Interviewer: How does a small helical binder grip a site made largely of leucine, methionine and phenylalanine side chains, with polar groups around its edge?

Designer: It has to cover that oily surface without crowding it or burying unpaired charges. The target here is nucleoid-associated protein SR3Q1_09725 from an unclassified Quinella, possibly one domain of it. All the complexes are computed models, so every binding outcome is a prediction rather than a measurement.

Interviewer: The target sequence is: MAQQGFDLNAIMKQAQMLQRSFEENKARLKQETATAQVGGGMVSATVDGEKVVKEIKIAPELVQDGDVSAIEDLVVSAINAANAEMDKKISANMSAFAGNALGGLGNLGDLGNMNDLIGKFLGGGKA

The starting binder, a 64-residue miniprotein with two helices, is: PSKEELKKEALKAGLRMAIHRLREIMEEGKKNEELSEEEKKLFEKVLRIMIKTLEEVIEFLDNN

Structure prediction before any mutation:
Amino acid sequence: MAQQGFDLNAIMKQAQMLQRSFEENKARLKQETATAQVGGGMVSATVDGEKVVKEIKIAPELVQDGDVSAIEDLVVSAINAANAEMDKKISANMSAFAGNALGGLGNLGDLGNMNDLIGKFLGGGKA
Amino acid sequence: PSKEELKKEALKAGLRMAIHRLREIMEEGKKNEELSEEEKKLFEKVLRIMIKTLEEVIEFLDNN
């Protein structure tokens, strides 16, 4: 007991922080928004990370022209563009999270050097 | 394949390697005779939390 060389409480805290950080990151991504404008800014759409459309703005000038088909086309285009921007945000964020998780595991010192982790777990000072 | 897709595949490969090492460490811990049964269970629980989280990151990258 006295010769075991690692701190289980510290490792437990790191594992719980990793799990919590991932869940918080996912929840934050669901609340993130992305906005795109099309038609020279006459139509914009805002979506969230769950692909829910939160807002559509249509310039009054476009409405006054009375071309319903053009409005419909630009709304579809704005939503598709906003979803593409949201996809970029999600992908970039999760890739950064994965890189940080790998780096954070290496900062434990134990996973960055697997022989050291095995020694600390198995030997507890006998290595 | 794009530069971003190559980065994503490299990240997933690194995560899979980390998971493999964590599983090996977990199996070595089950054989350790200097740990109490309670200490073994705690260590196994810690490693399972890490593995599960990394598996979920991979799944998220696969789907996004």

Each variant is compared with the best design so far, the reference. What does changing the binder's glutamate 39 to isoleucine do?

Designer: It is predicted to diminish binding. Glu39, in the second helix, lies against target Leu8. Isoleucine might seem a natural partner for leucine, but the model finds no reliable placement for this variant, so contacts cannot explain the loss.

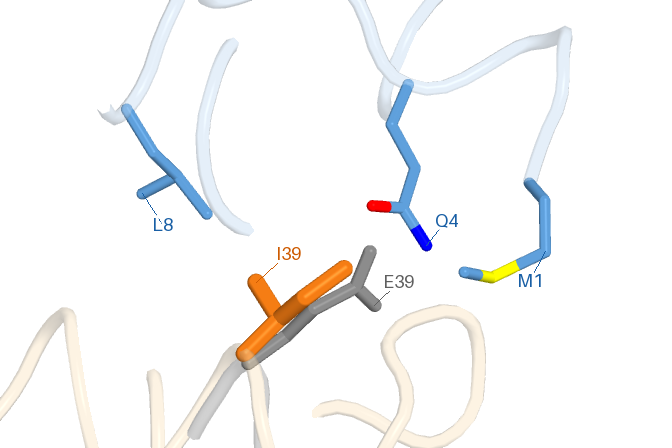
Glutamate 39 to isoleucine, overlaid on the earlier pose near target Met1, Gln4 and Leu8, with the old side chain gray, the new one orange and the target blue. The close-ups each come from a single predicted structure, whose polar contacts are dashed; only those that persist from model to model count as bonds in the text.

Interviewer: And valine 57 to tryptophan, further along that helix?

Designer: The calculation disfavors it. Val57 nestles among target Phe22, Phe97 and Ala98, and with tryptophan the binding arrangement becomes uncertain. The large indole ring probably cannot fit there.

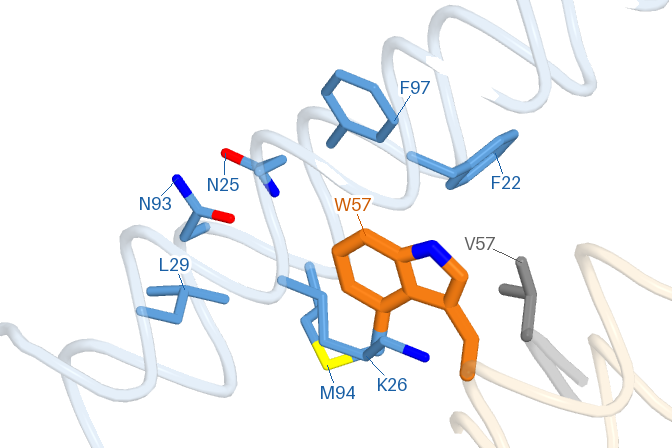
Valine 57 to tryptophan, with target residues including Phe22, Met94 and Phe97.

Interviewer: What about phenylalanine 60 to lysine?

Designer: Predicted affinity increases, and this variant becomes the reference. Near the end of the second helix, Phe60 touches target Lys26, Leu29, Ile90 and Met94, while Lys60 keeps only Met94. Binder Arg21, Ile25 and Asn32 also lose touch with target Met114, Leu117 and Leu122, respectively. Those losses don't explain a gain, though a flexible chain may sit more easily here than a bulky ring.

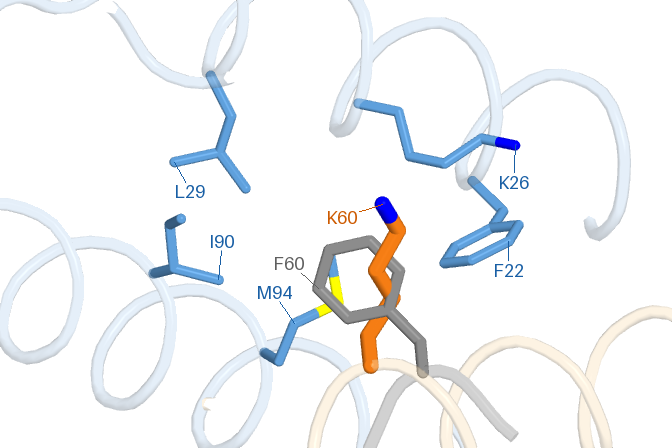
Phenylalanine 60 to lysine, with target Phe22, Lys26, Leu29, Ile90 and Met94.

Interviewer: With Lys60 in place, how does valine 57 to isoleucine fare?

Designer: The variant is less likely to bind, by the model. Ile57 meets the same target residues as valine: Phe22, Phe97 and Ala98. Its extra carbon finds no new partner and may crowd a snug pocket.

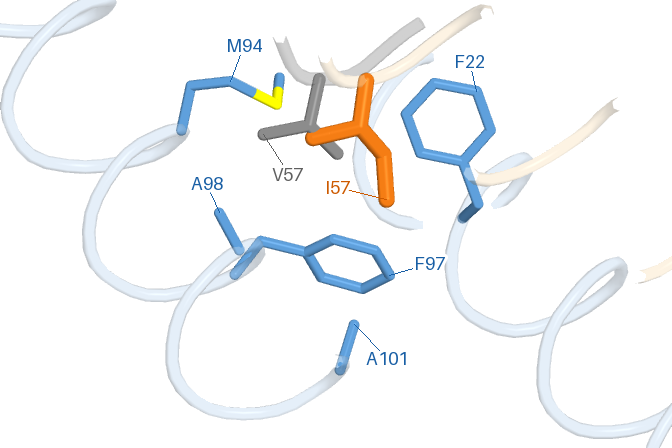
Valine 57 to isoleucine, with target Phe22, Met94, Phe97, Ala98 and Ala101.

Interviewer: And valine 57 to proline?

Designer: Predicted affinity decreases. Pro57 keeps target Phe97 and reaches Met94, but gives up Phe22 and Ala98. The binder shifts, and its Asn64 leaves target Ile90. Proline lacks the backbone hydrogen that a helix uses for bonding, so it may distort this stretch. Val57 stays.

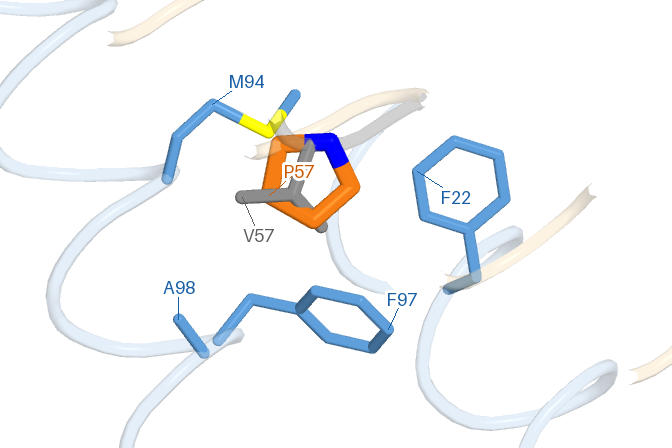
Valine 57 to proline, with target Phe22, Met94, Phe97 and Ala98.

Interviewer: In the first helix, what comes of lysine 8 to glutamate?

Designer: That replacement is disfavored by the calculation. Lys8 only grazes target Ser91 and Ser95, whereas Glu8 forms a hydrogen bond to Ser91. Such a bond competes with water and may not offset the charge reversal, especially with the target's acidic Asp87 one helical turn from that serine.

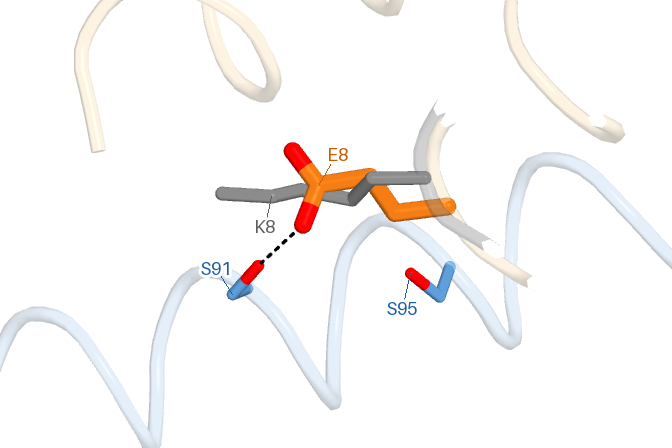
Lysine 8 to glutamate, with target Ser91 and Ser95.

Interviewer: How about leucine 15 to isoleucine?

Designer: It is expected to diminish binding. Leu15, in the first helix, rests on target Leu102, and Ile15 touches both Leu102 and Ala98. The cost may lie in its shape: isoleucine branches close to the backbone, which suits a helix less well.

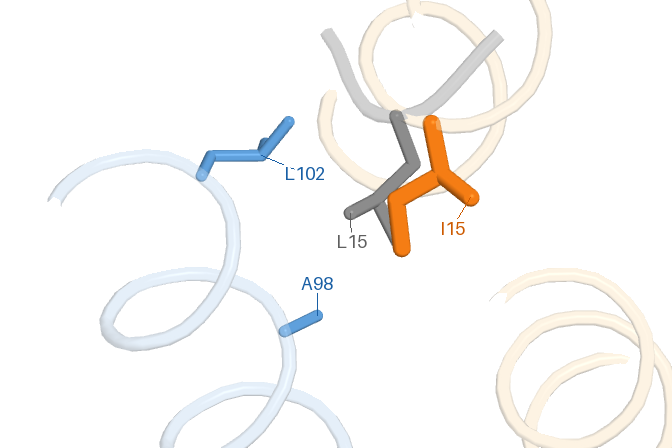
Leucine 15 to isoleucine, with target Ala98 and Leu102.

Interviewer: What happens with phenylalanine 43 to leucine?

Designer: The calculation favors it, so Leu43 joins Lys60 in the reference. From the second helix, Phe43 contacts target Ile11 and Phe121. Leu43 keeps Ile11 and trades Phe121 for Phe6 and Leu8, while binder Met17 gains target Leu117. A smaller, nonaromatic side chain seems to fit this hydrophobic cluster more closely.

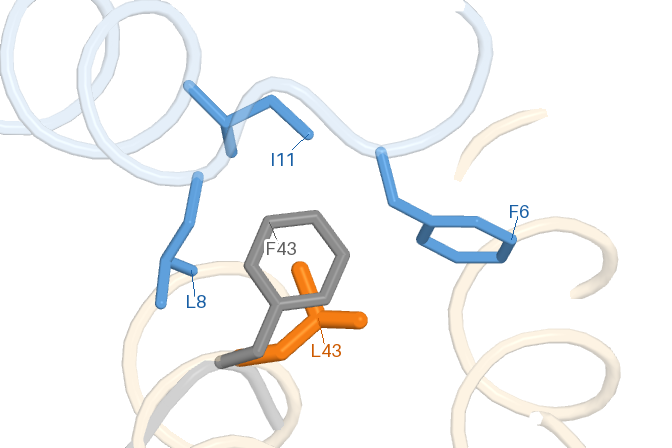
Phenylalanine 43 to leucine, with the old binder overlaid on the new pose and target Phe6, Leu8 and Ile11.

Interviewer: And from there, leucine 43 to tyrosine?

Designer: Predicted affinity decreases sharply. Tyr43 holds on to target Leu8 but loses Phe6 and Ile11, and binder Glu28 also parts from Phe6. Tyrosine restores a ring and adds a hydroxyl, both plausibly awkward in a close, oily space. Leu43 stays.

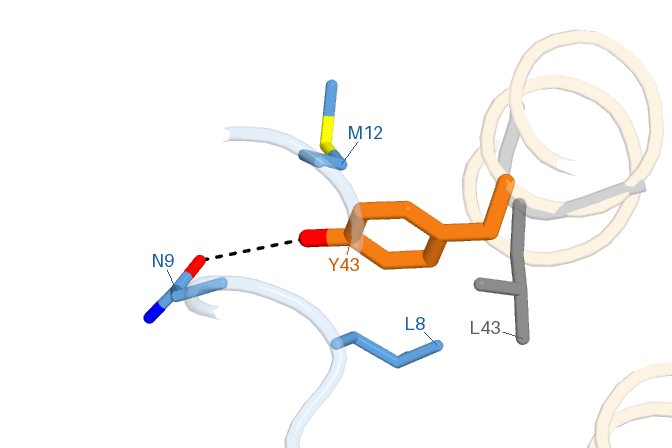
Leucine 43 to tyrosine, with the old binder overlaid on the new pose and target Leu8, Asn9 and Met12.

Interviewer: What does lysine 60 to isoleucine do?

Designer: It is predicted to boost binding, and the reference now carries Ile60 with Leu43. Lysine touches only target Met94, and isoleucine adds Phe22. Binder Val57 exchanges target Ala98 for Met94, and binder Ala18 loses target Met114. A compact hydrophobic group may offer good packing without phenylalanine's bulk or lysine's charge.

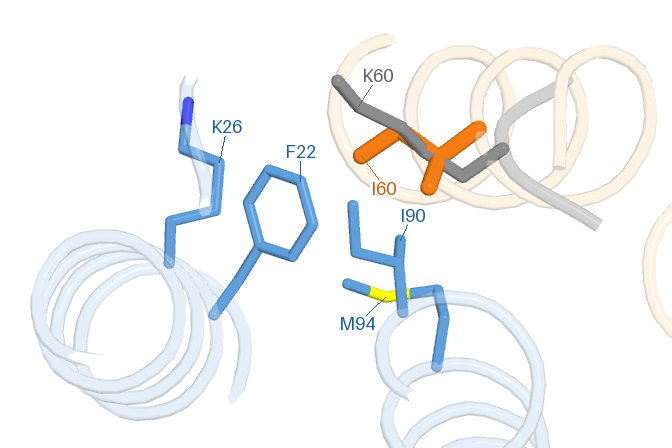
Lysine 60 to isoleucine, with target Phe22, Lys26, Ile90 and Met94.

Interviewer: What about leucine 6 to isoleucine?

Designer: Predicted affinity is essentially unchanged, so Leu6 stays. Neither side chain makes lasting contact with the target from this spot early in the first helix. Binder Lys8 gains a hydrogen bond to target Ser91, without evident benefit.

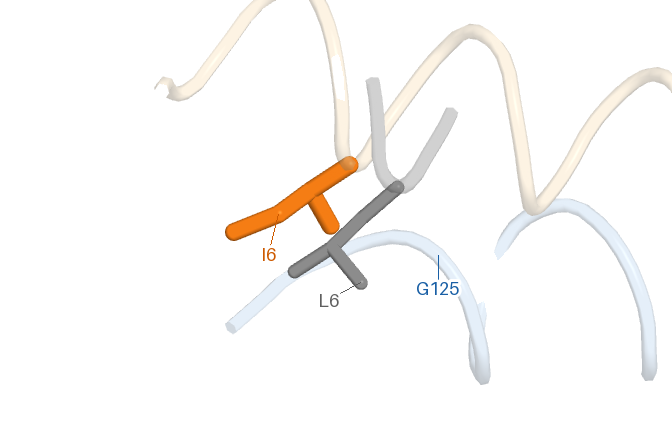
Leucine 6 to isoleucine, with target Gly125.

Interviewer: And alanine 10 to leucine?

Designer: The variant is about as likely to bind, by the model. Both side chains lean on target Phe121 from the first helix. There appears to be room for leucine, but it reaches no new partner, and the reference keeps Ala10.

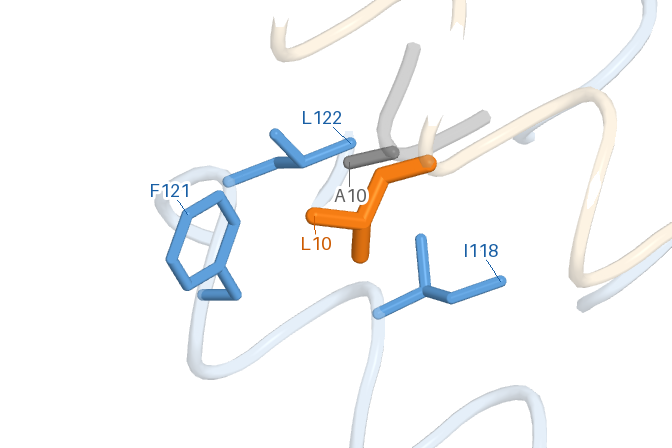
Alanine 10 to leucine, with target Ile118, Phe121 and Leu122.

Interviewer: At the binder's C-terminus, how does asparagine 64 to glutamate fare?

Designer: It is predicted to diminish binding. Asn64 sits against target Ile90. Glu64 touches Ser91 as well, but binder Asn32, in the loop between the helices, loses target Phe6. An added negative charge near target Asp87 may be the drawback.

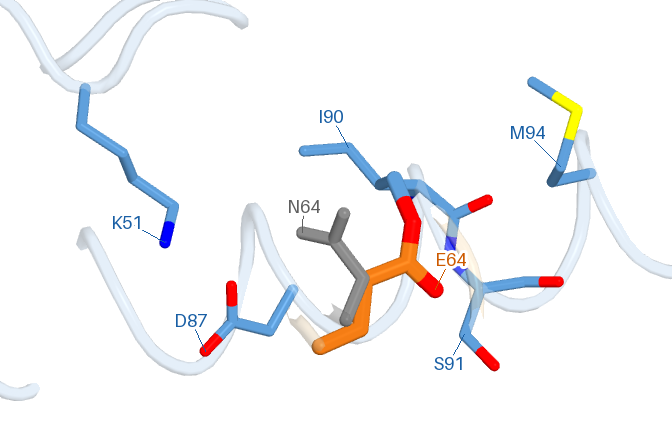
Asparagine 64 to glutamate, with target Lys51, Asp87, Ile90, Ser91 and Met94.

Interviewer: What about glutamate 39 to aspartate?

Designer: The calculation is indifferent, and Glu39 stays. The shorter acid still reaches target Leu8. The salt bridge between binder Glu56 and target Lys26 disappears at no clear cost, suggesting that it is not decisive.

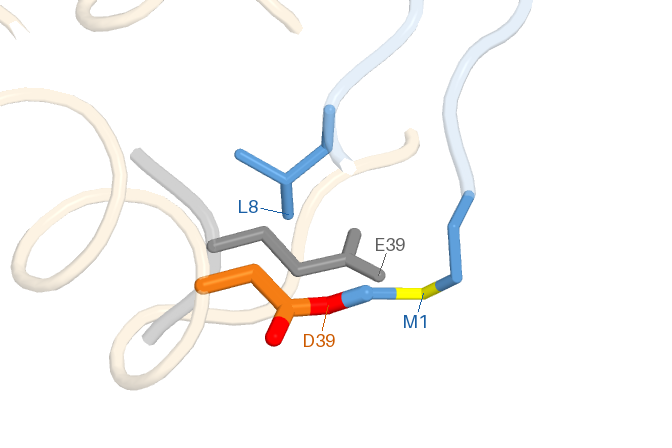
Glutamate 39 to aspartate, with target Met1 and Leu8.

Interviewer: And asparagine 64 to histidine?

Designer: Predicted affinity holds roughly level, so Asn64 remains. His64 keeps target Ile90 and adds Asp87, while binder Asn32 loses target Phe6 and binder Glu56 loses its salt bridge. Glu64 loses that Phe6 contact too, so its charge is the likelier reason for its poorer result.

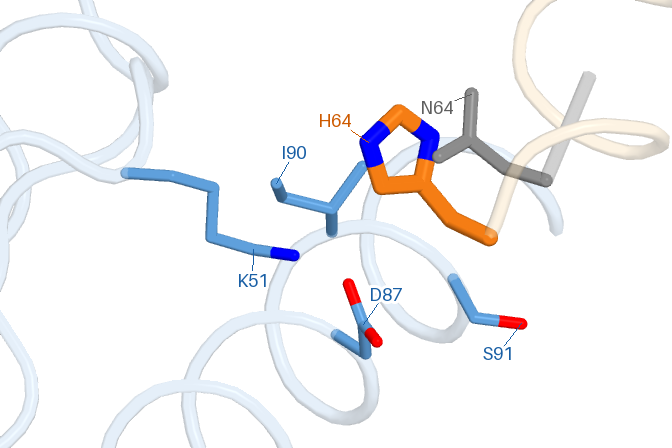
Asparagine 64 to histidine, with target Lys51, Asp87, Ile90 and Ser91.

Interviewer: What does glutamate 39 to arginine do?

Designer: It makes little difference to predicted binding, and the reference stands. Arg39 also lies against target Leu8. Binder Lys8 gains its hydrogen bond to target Ser91, and binder Asn32 loses target Phe6. With either charge tolerated and isoleucine disfavored, albeit in an earlier reference, position 39 looks like a partly exposed site suited to polar residues.

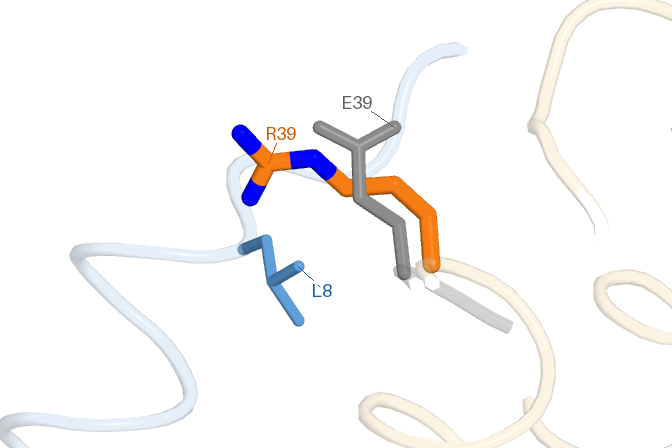
Glutamate 39 to arginine, with target Leu8.

Interviewer: And methionine 17 to valine?

Designer: The model neither favors nor disfavors it, so Met17 stays. Methionine reaches from the first helix to target Met114, while the shorter valine has no consistent partner. That contact apparently contributes little.

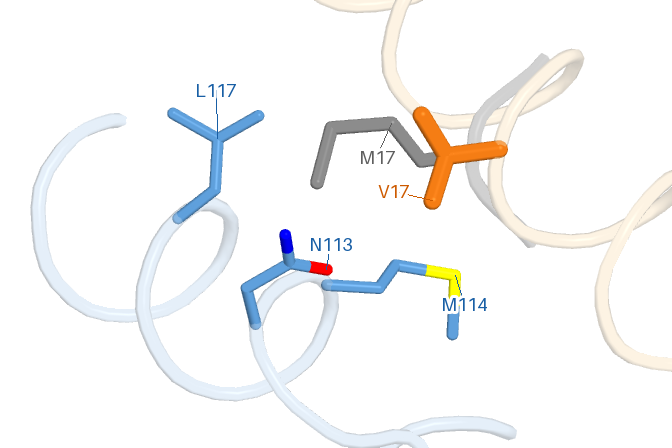
Methionine 17 to valine, with target Asn113, Met114 and Leu117.

Interviewer: Which design comes out best overall?

Designer: The one combining phenylalanine 43 to leucine with isoleucine in place of phenylalanine 60. It is far more likely to bind than the starting design, by the model, and its interface is predicted with confidence.

Its sequence is: PSKEELKKEALKAGLRMAIHRLREIMEEGKKNEELSEEEKKLLEKVLRIMIKTLEEVIEILDNN

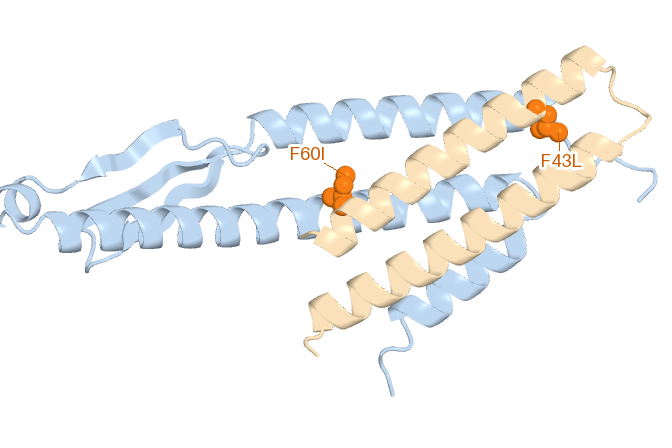
The whole final complex, with the target pale blue, the binder pale orange and the side chains that differ from the start as orange spheres.

Interviewer: So what does this target want from a binder?

Designer: The predictions favor a second helix lined with moderately sized aliphatic side chains. Binder Leu43 fits target Phe6, Leu8 and Ile11, while binder Val57 and Ile60 share target Phe22 and Met94, with Val57 also meeting Phe97. Between them, binder Val46, Met50, Thr53 and Leu54 cover a strip including target Met12, Leu18 and Leu105, though no replacement tests those positions. On the first helix, leucine is preferred to isoleucine at 15, against target Ala98 and Leu102.

Around the edges, the calculation favors a charged residue of either sign at binder position 39 and asparagine or histidine at 64, while 6, 10 and 17 tolerate the replacements tried. It argues against aromatic rings at 43, 57 and 60, extra bulk or proline at 57, isoleucine at 39, and glutamate at 8 or 64. Across these variants, side-chain shape and charge appear to guide predicted affinity better than simply touching more of the target.